Side-chain edits in a minibinder against an NYN domain-containing protein

Target, an NYN domain-containing protein (the sequence may cover only one domain): MLRTMVFIDYQNFNINLQYHYKENGIDRTTVKSINYHMLAREIDKKLPFYSQVMKTYLFAFKPCEQLMKLERYSKYYAWLTTMRNTPYFEVIEGRQEIRPIKGIPLDINDYHTYTTIEKETDINLATHMLSKGFQNAYDIAILVSADTDYIKVIETLHNIGKTVVIAHFQHQSIAKYNGIIDSHVVLYDDILHRSQNIKPKSKETYTQRFVRPE

Starting binder: MYDFEDDEDFTVEHLLEIARVAGLDIDELEELAEDEGARRYVRRNLREALGNMPPEVLKKAYRLVESNDDLTRNSLMEFLAQFDEDFWYDLGDF

The two are predicted to dock like this:
């Protein structure tokens, strides 16, 4: 039995999931949110190996105080906080900062006037993949991101005998990984559907002791 | 729409830079853009790859790229995605 660890770049996945739904005409009211623990297991099942997912790392971010005042970001962070209760699953946070558009006054309530940027998320992911690889905590690393910033990390892991697999959406190019990665998994609708939070019974069991009836 | 094809203030080179930051594989398109006869094709392909966003949105994206040397692929893509009415964070069902 080989040992797998899964490293998920949350922002990269979330943005590209939305593009995937849009490109395929999928109405967001007809889909459930992704269970990232299940996503990791569904990707592992596509590998030609008999392996077990030892741990999943979700690399996400904490919004800055200004953004936390907005419902979109406060709801996101509340959800992220609840994910820490998932067994064999860790949330690693970077920081989210605001970047204004040159020549446009910043209005936090008008998303047309700024963007956000993640700080430390990529270094946190790279550090975890490298350290766990050198500690021999896994045989297989699944990286859920098509971002080429990880090429040197992957080369290093390859040099110490680790297998690295990229999981990505069909619209994301991985051409720059040619000759560097061992394999890839395309996140088709079968994987995505099986990864959705379609288990309300499991969720209800988890929360039954302190949840009021509807 | 004439404003996408005739916008002298917003060029194929501006689109190439946005696409590069967005992480699109643009090497072939960049080479084709050196051929004057292919620039309309290149412009069309870049606009489609960037979601056929209005020129106003793409100009803002370029201003972000130009003025923020630490702008990331994810940040640029999130900015563009916010102009889609259905943008959301994955909040879970809990």
């Amino acid at each position: 039995m080989l040992r797998t660890m899964v490293f998920i770049d949350y922002q990269n996945f979330n943005i590209n999931l939305q593009y995937h739904y849009k490109e395929n005409g999928i109405d967001r009211t007809t889909v459930k949110s992704i269970n990232y623990h299940m996503l990791a297991r569904e990707i592992d099942k596509k590998l030609p190996f008999y392996s077990q997912v030892m741990k999943t790392y979700l690399f996400a971010f904490k919004p800055c105080e200004q953004l936390m005042k907005l419902e979109r970001y406060s709801k996101y962070y509340a959800w992220l906080t609840t994910m820490r209760n998932t067994p064999y699953f860790e949330v690693i946070e970077g920081r989210q900062e605001i970047r204004p558009i040159k020549g446009i006054p910043l209005d936090i309530n008008d998303y047309h006037t700024y963007t956000t940027i993640e700080k430390e998320t990529d270094i946190n992911l790279a550090t975890h993949m490298l350290s766990k690889g050198f500690q021999n905590a896994y045989d297989i690393a699944i990286l859920v991101s098509a971002d080429t910033d990880y090429i040197k990390v992957i080369e290093t892991l390859h040099n110490i005998g680790k297998t690295v697999v990229i999981a990505h959406f069909q619209h994301q190019s991985i051409a720059k990984y040619n000759g560097i990665i061992d394999s890839h998994v395309v996140l088709y609708d079968d994987i995505l559907h099986r990864s959705q939070n379609i288990k309300p019974k499991s969720k209800e069991t988890y929360t039954q002791r302190f949840v009021r009836p509807e | 729409m004439y404003d996408f094809e005739d916008d002298e203030d917003f060029t194929v080179e501006h689109l190439l830079e946005i696409a590069r930051v967005a992480g699109l594989d643009i090497d072939e398109l960049e080479e084709l853009a050196e051929d004057e006869g292919a620039r309309r094709y290149v412009r069309r392909n870049l606009r489609e790859a960037l979601g056929n966003m209005p020129p106003e949105v793409l100009k803002k994206a370029y201003r972000l790229v130009e003025s923020n040397d630490d702008l990331t692929r994810n940040s640029l893509m999130e900015f563009l995605a916010q102009f889609d009415e259905d943008f959301w964070y994955d909040l879970g069902d809990f």

Every structure and every effect on binding described here was computed, not measured.

1. R63A, D70K and M77V together made the modelled interface deteriorate sharply from the starting design. Binder Arg63 had rested on target Ile101, and binder Met77 on target Ile15 and Tyr19, while binder Asp70 had formed salt bridges with target Arg99 and Lys119. The variant could not be placed reliably. A lysine facing those basic residues was a plausible cause, though the shorter side chains may also have cost packing.

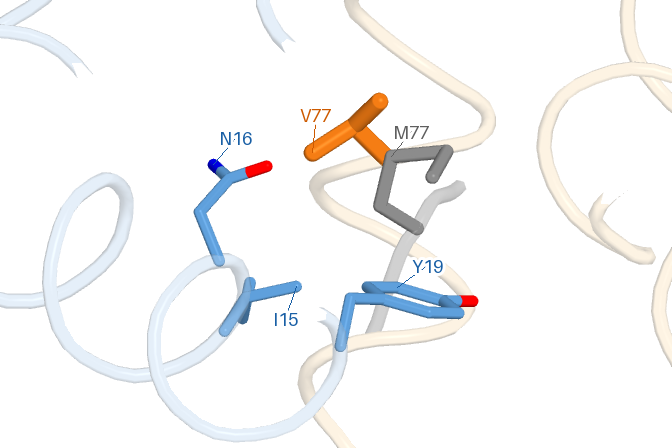
M77V is laid onto the earlier pose, with the old side chain gray, the new one orange, and target Ile15, Asn16 and Tyr19 blue. Dashes in these pictures mark polar contacts in a single prediction; the text goes by what most predictions agree on, which may be fewer bonds.

2. N68D, D70Y and Y89I were expected to hurt badly. Binder Asn68 had touched target Arg99, and binder Tyr89 had sat among target Tyr10, Phe61, Arg72, Tyr73 and Tyr76. No dependable pose emerged. Tyrosine at 70 could not supply the aspartate's charge, and isoleucine at 89 may have filled the largely aromatic site poorly.

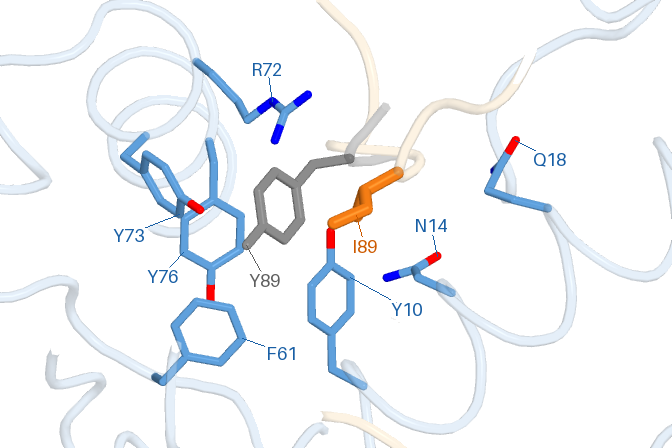
Y89I is shown with target Tyr10, Phe61, Arg72, Tyr73 and Tyr76.

3. With K60D and F79L, the modelled interface deteriorated severely. Binder Lys60 had lain against target Ile101 and Ile104, and binder Phe79 against target Ile101, Tyr114 and Thr115. Both replacements offered less nonpolar surface to this patch, which may be why the binder's position became uncertain.

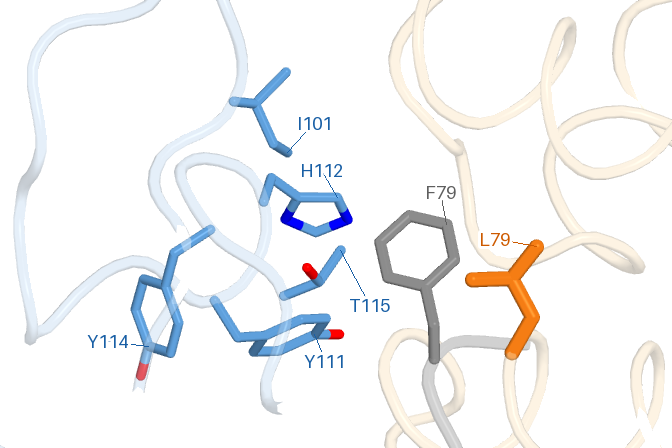
F79L appears beside target Ile101, Tyr114 and Thr115.

4. R73S and Q82N improved the modelled interface, and this became the working design. Binder Arg73's salt bridge to target Asp147 disappeared, and the serine made no consistent contact. Binder Asn82 still leaned on target Tyr111, but its backbone hydrogen bond moved from that residue to target His112. The pose shifted, taking binder Phe87 off target Arg72 and onto Tyr19 and Lys22. The local changes did not explain the gain, which may have come from this resettling.

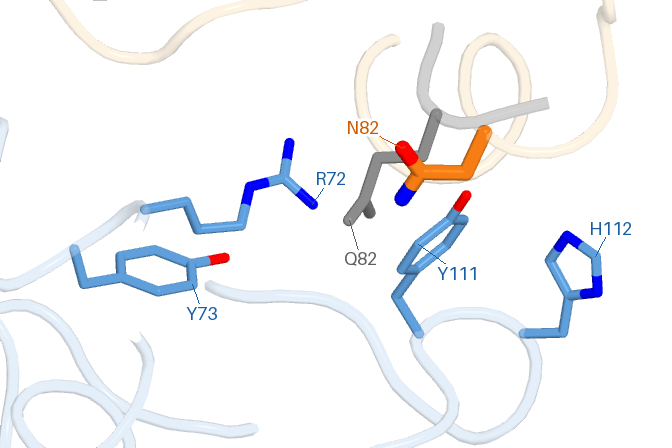
Q82N is drawn with target Arg72, Tyr73, Tyr111 and His112.

5. The pair L71W and N74H was expected to hurt greatly. Binder Trp71 kept the leucine's contact with target Arg99 and reached Thr115, but binder Asp70 lost its salt bridge to that arginine, and binder Leu64 and Ser67 left target Ile101 and Lys102, respectively. Binder Asn74 had fitted against target Gln11, Asn12 and Ile15, hydrogen bonding to Asn12, whereas histidine touched only Gln11. The bulkier rings may have disturbed the fit around them.

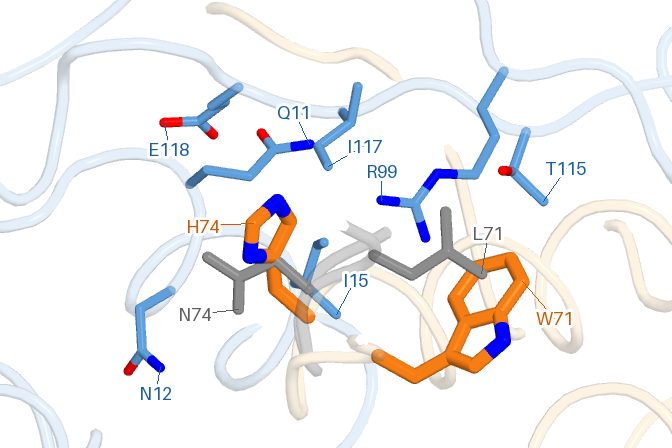
N74H and L71W are shown with target Gln11, Asn12, Ile15, Arg99 and Thr115.

6. L64K and F94D brought a large deterioration in the modelled interface. Binder Leu64 had covered target Ile101 and Thr115, and binder Phe94, at the chain's end, had met target Tyr76 and Trp79. The variant had no trustworthy placement. Each edit put a charge where a hydrophobic side chain had been, and burying such charges was probably unfavorable.

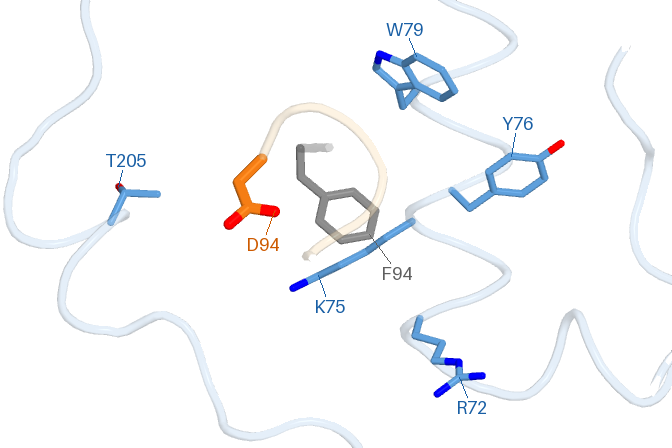
F94D appears with target Lys75, Tyr76 and Trp79.

7. Combining N74Y, N82Y and L91V was expected to hurt severely. The edits replaced binder Asn74, which hydrogen bonded to target Asn12, and binder Asn82, which lay on target Tyr111, and shortened binder Leu91 beside target Arg72 and Tyr73. Without a reliable pose, crowding by the new tyrosines and the valine's shorter reach both remained possible explanations.

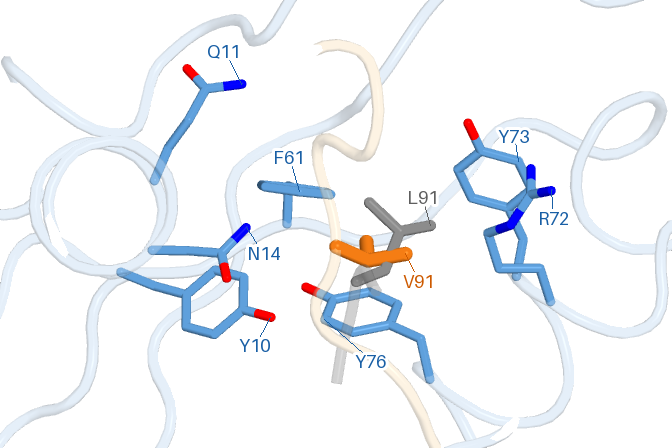
L91V is drawn among target Tyr10, Arg72, Tyr73 and Tyr76.

8. After F79N and D93T, the modelled interface deteriorated steeply. Binder Phe79 had spanned target Ile101, Tyr114 and Thr115, while binder Asp93 had touched only target Ser33. The new contacts could not be established, but exchanging a well-packed ring for a small polar amide seemed the likelier source of damage.

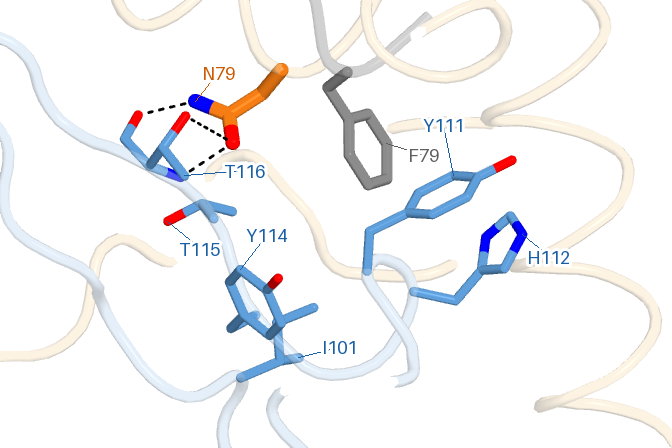
F79N is shown near target Ile101, Tyr114 and Thr115.

9. F79R, F83Y and L91A were expected to hurt heavily. They put a charge in binder Phe79's site by target Ile101, added a hydroxyl to binder Phe83 at target His112, and removed most of binder Leu91's side chain from target Arg72 and Tyr73. No convincing complex was predicted, plausibly because hydrophobic packing suffered in separate places at once.

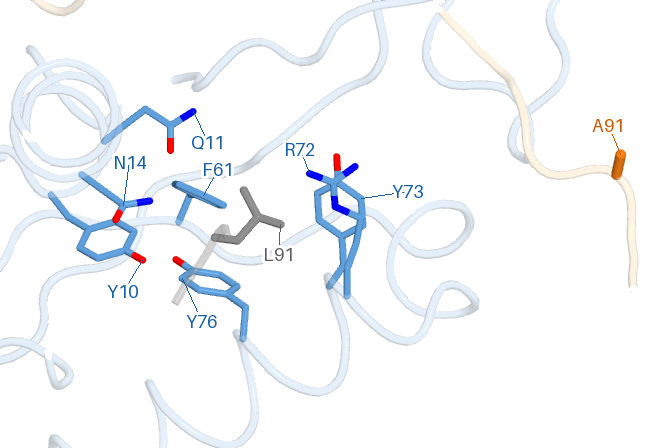
L91A is overlaid on the earlier pose with target Tyr10, Arg72, Tyr73 and Tyr76.

10. N74Y with L91A caused the modelled interface to deteriorate greatly. Binder Tyr74 lay against target Asn12 and Ile15 but lacked the asparagine's hydrogen bond. In a shifted pose, binder Ala91 gave up the leucine's packing on target Arg72 and Tyr73 and its backbone hydrogen bond to Tyr10, and merely grazed target Arg28 and Val31 through Ser33. A new contact between binder Trp88 and target Ile15 apparently did not compensate.

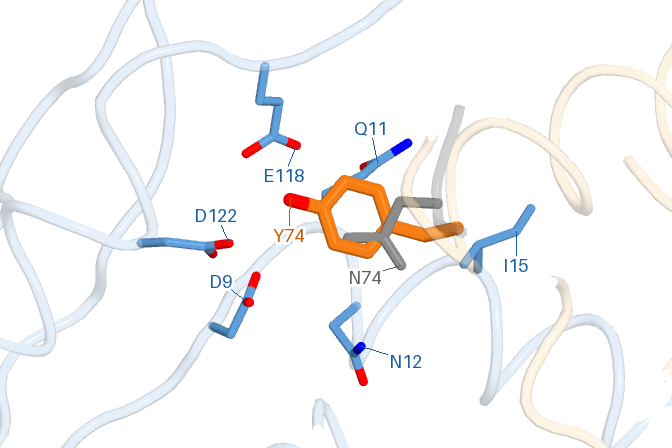
N74Y appears with target Gln11, Asn12 and Ile15.

11. N82E, G92R and F94Q left the modelled interface essentially unchanged in quality, so design 4 remained the working design. Binder Glu82 added a salt bridge to target Arg72. Binder Arg92 settled on target Tyr76, which the glycine had only brushed, while binder Gln94 lost that tyrosine but kept target Trp79. Elsewhere, binder Lys60, Ser67 and Asp70 lost packing against target Ile104, Lys102 and Ile117, respectively, so gains and losses may have cancelled.

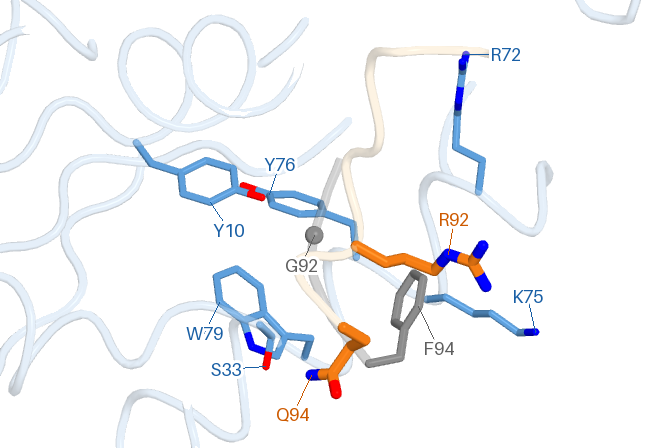
G92R and F94Q are drawn with target Tyr10, Tyr76 and Trp79.

12. L64V, D70A and F83A were together expected to hurt badly. Each trimmed a contacting side chain: binder Leu64 at target Ile101 and Thr115, binder Asp70 at target Arg99 and Lys119, and binder Phe83 at target His112. The pose was left unresolved, and the cost of the missing charge could not be separated from that of reduced packing.

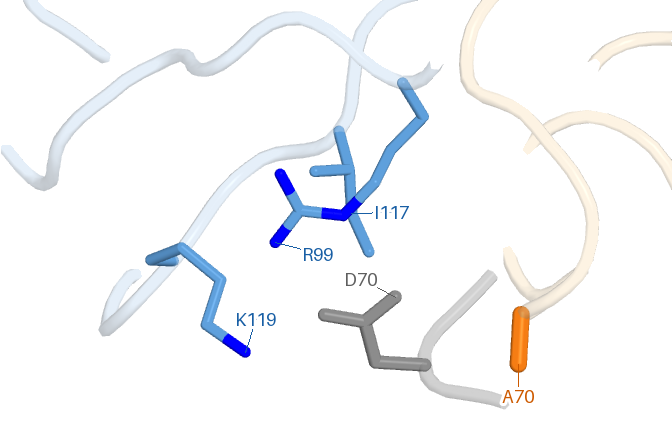
D70A is laid onto the earlier pose beside target Arg99, Ile117 and Lys119.

13. N74D, N82R and L91F were expected to help, and all were carried into the working design. Binder Arg82 kept the asparagine's contacts and added hydrogen bonds to the backbone of target Tyr111 and Tyr114, a role suited to its long side chain and guanidinium donors. Binder Asp74 preserved the hydrogen bond to target Asn12, although it brought a like charge near target Asp9. Binder Phe91 stayed on target Arg72 and exchanged Tyr73 for Tyr76. Binder Glu78 and Phe87 also gained packing on target Ile15, with the glutamate losing its hydrogen bond to target Thr116. The arginine was a plausible contributor, but its effect was not isolated.

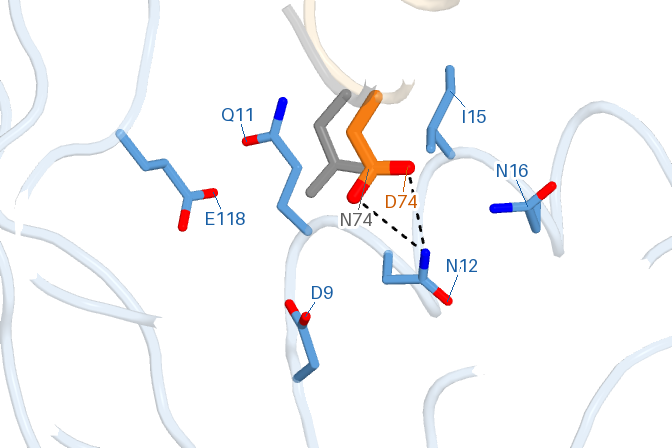
N74D is shown with target Asp9, Gln11, Asn12 and Ile15.

14. Under T72I, R82M and F91N, the modelled interface deteriorated drastically. Binder Thr72 had made no lasting contact, and the variant could not be positioned with confidence. Methionine could not reproduce binder Arg82's side-chain hydrogen bonds to the target backbone, and asparagine probably offered target Arg72 and Tyr76 less surface than binder Phe91 had.

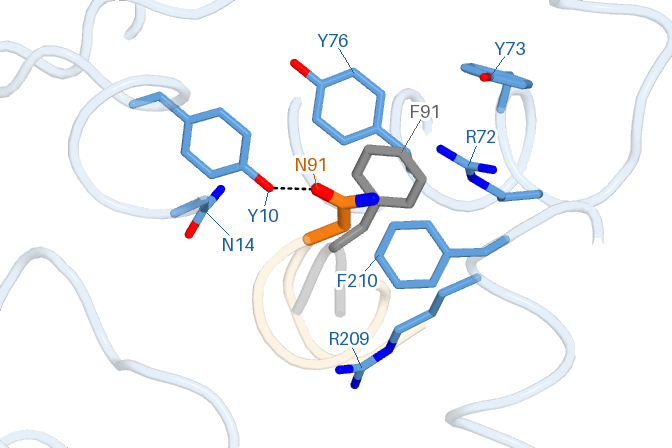
F91N appears among target Tyr10, Arg72, Tyr73 and Tyr76.

15. The edits L71H, W88V and F91Q were expected to hurt severely. Binder Leu71 had only skimmed target Thr115 and Ile117, but binder Trp88 had lain across target Gln18, Tyr21, Arg28 and Val31, and binder Phe91 against target Arg72 and Tyr76. Taking both rings from the binder's tail may explain why no reliable pose was found.

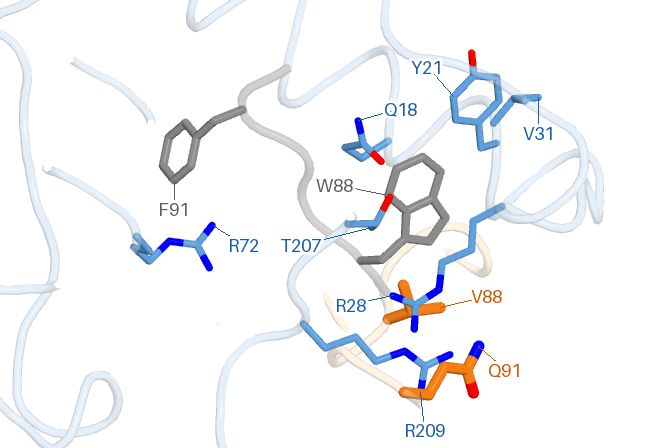
W88V and F91Q are overlaid on the earlier pose with target Gln18, Tyr21, Arg28, Val31 and Arg72.

16. F79M, A81W and F94L made the modelled interface deteriorate. Binder Met79 retained target Thr115 but lost Ile101 and Tyr114. Binder Trp81 pressed against target Tyr19 and Lys22, where the alanine had made little contact, and binder Leu94 kept target Trp79 and added Ala78. As the pose moved, binder Met77 left target Tyr19, and binder Asp74 approached the like-charged target Asp147. The added packing seemed insufficient to offset these changes.

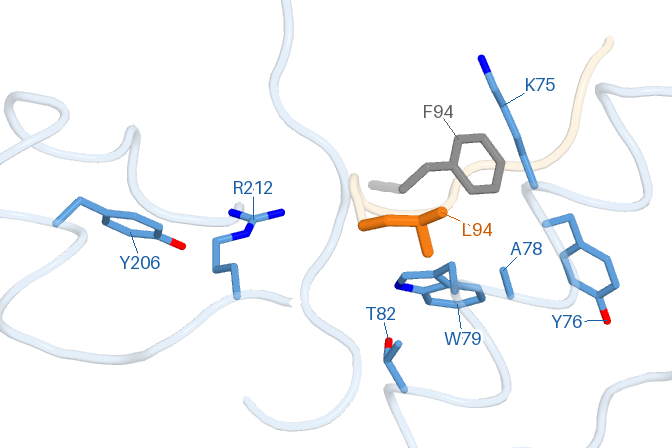
F94L is drawn with target Tyr76, Ala78 and Trp79.

17. With S67E, D74N and F91L, the modelled interface improved, and this became the working design. Binder Glu67 kept the serine's contact with target Lys102 and added a salt bridge to it. Restoring binder Asn74 removed the like charge near target Asp9 while keeping the hydrogen bond to Asn12, and the restored binder Leu91 nestled against target Arg72, Tyr73 and Tyr76. Binder Asn68 gained a hydrogen bond to target Arg99, although binder Trp88 lost much of its packing. Better charge matching was a reasonable explanation, with no single edit shown to be responsible.

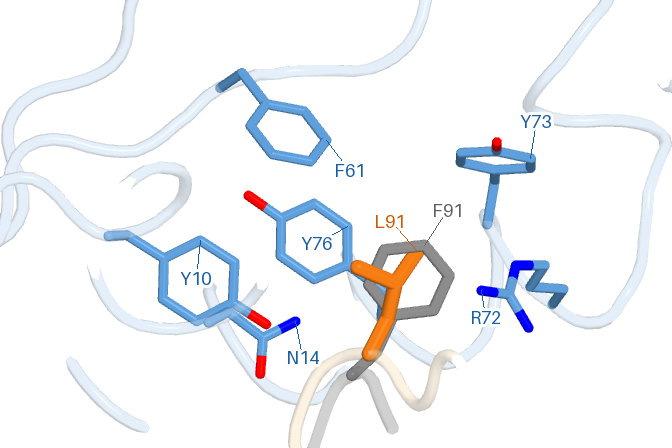
F91L is shown with target Tyr10, Arg72, Tyr73 and Tyr76.

18. E67M, D70A and D93N were expected to hurt greatly. Binder Glu67 had paired with target Lys102, and binder Asp70 with target Arg99 and Lys119, while binder Asp93 had hydrogen bonded to target Ser33 and touched Trp79. Every edit removed a negative charge, and the loss of the salt bridges probably contributed to the lack of a dependable pose.

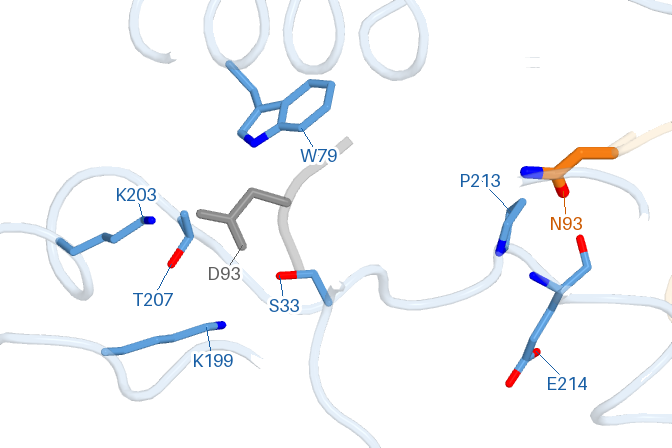
D93N is laid onto the earlier pose near target Ser33 and Trp79.

Design 17 was the best overall, with a confidently predicted interface that was greatly improved over the start. Its net edits were S67E, R73S and Q82R.

Final binder: MYDFEDDEDFTVEHLLEIARVAGLDIDELEELAEDEGARRYVRRNLREALGNMPPEVLKKAYRLVEENDDLTSNSLMEFLARFDEDFWYDLGDF

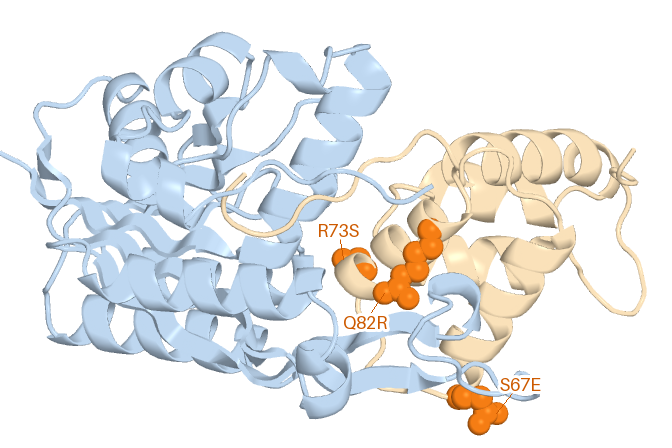
The final complex is shown with the target pale blue, the binder pale orange, and the side chains that differ from the start as orange spheres.

The predictions favored acidic side chains opposite the target's basic patch, with binder Asp70 facing target Arg99 and Lys119, and binder Glu67 facing target Lys102. Beside these, they favored hydrophobic cover for target Ile101 and Thr115 from binder Leu64 and the aromatic Phe79, with binder Phe83 on target His112. Every design that replaced binder Asp70 or Phe79 deteriorated, though always with other edits present.

At binder position 74, the preference was for a small polar side chain able to hydrogen bond to target Asn12, and asparagine did so without placing a charge near target Asp9. Binder position 82 accepted several polar residues, with arginine reaching the backbone of target Tyr111 and Tyr114 in the best design. In the binder's tail, the better designs kept aromatic Phe87, Trp88 and Tyr89, and had leucine or phenylalanine at 91 against the target helix bearing Arg72.

Because edits were always combined, the cautions were also inferences. The predictions argued against a neutral or positive residue at binder position 70, a ring at 74, a nonaromatic residue at 79, a shorter or charged one at 64, and a small or polar one at 91.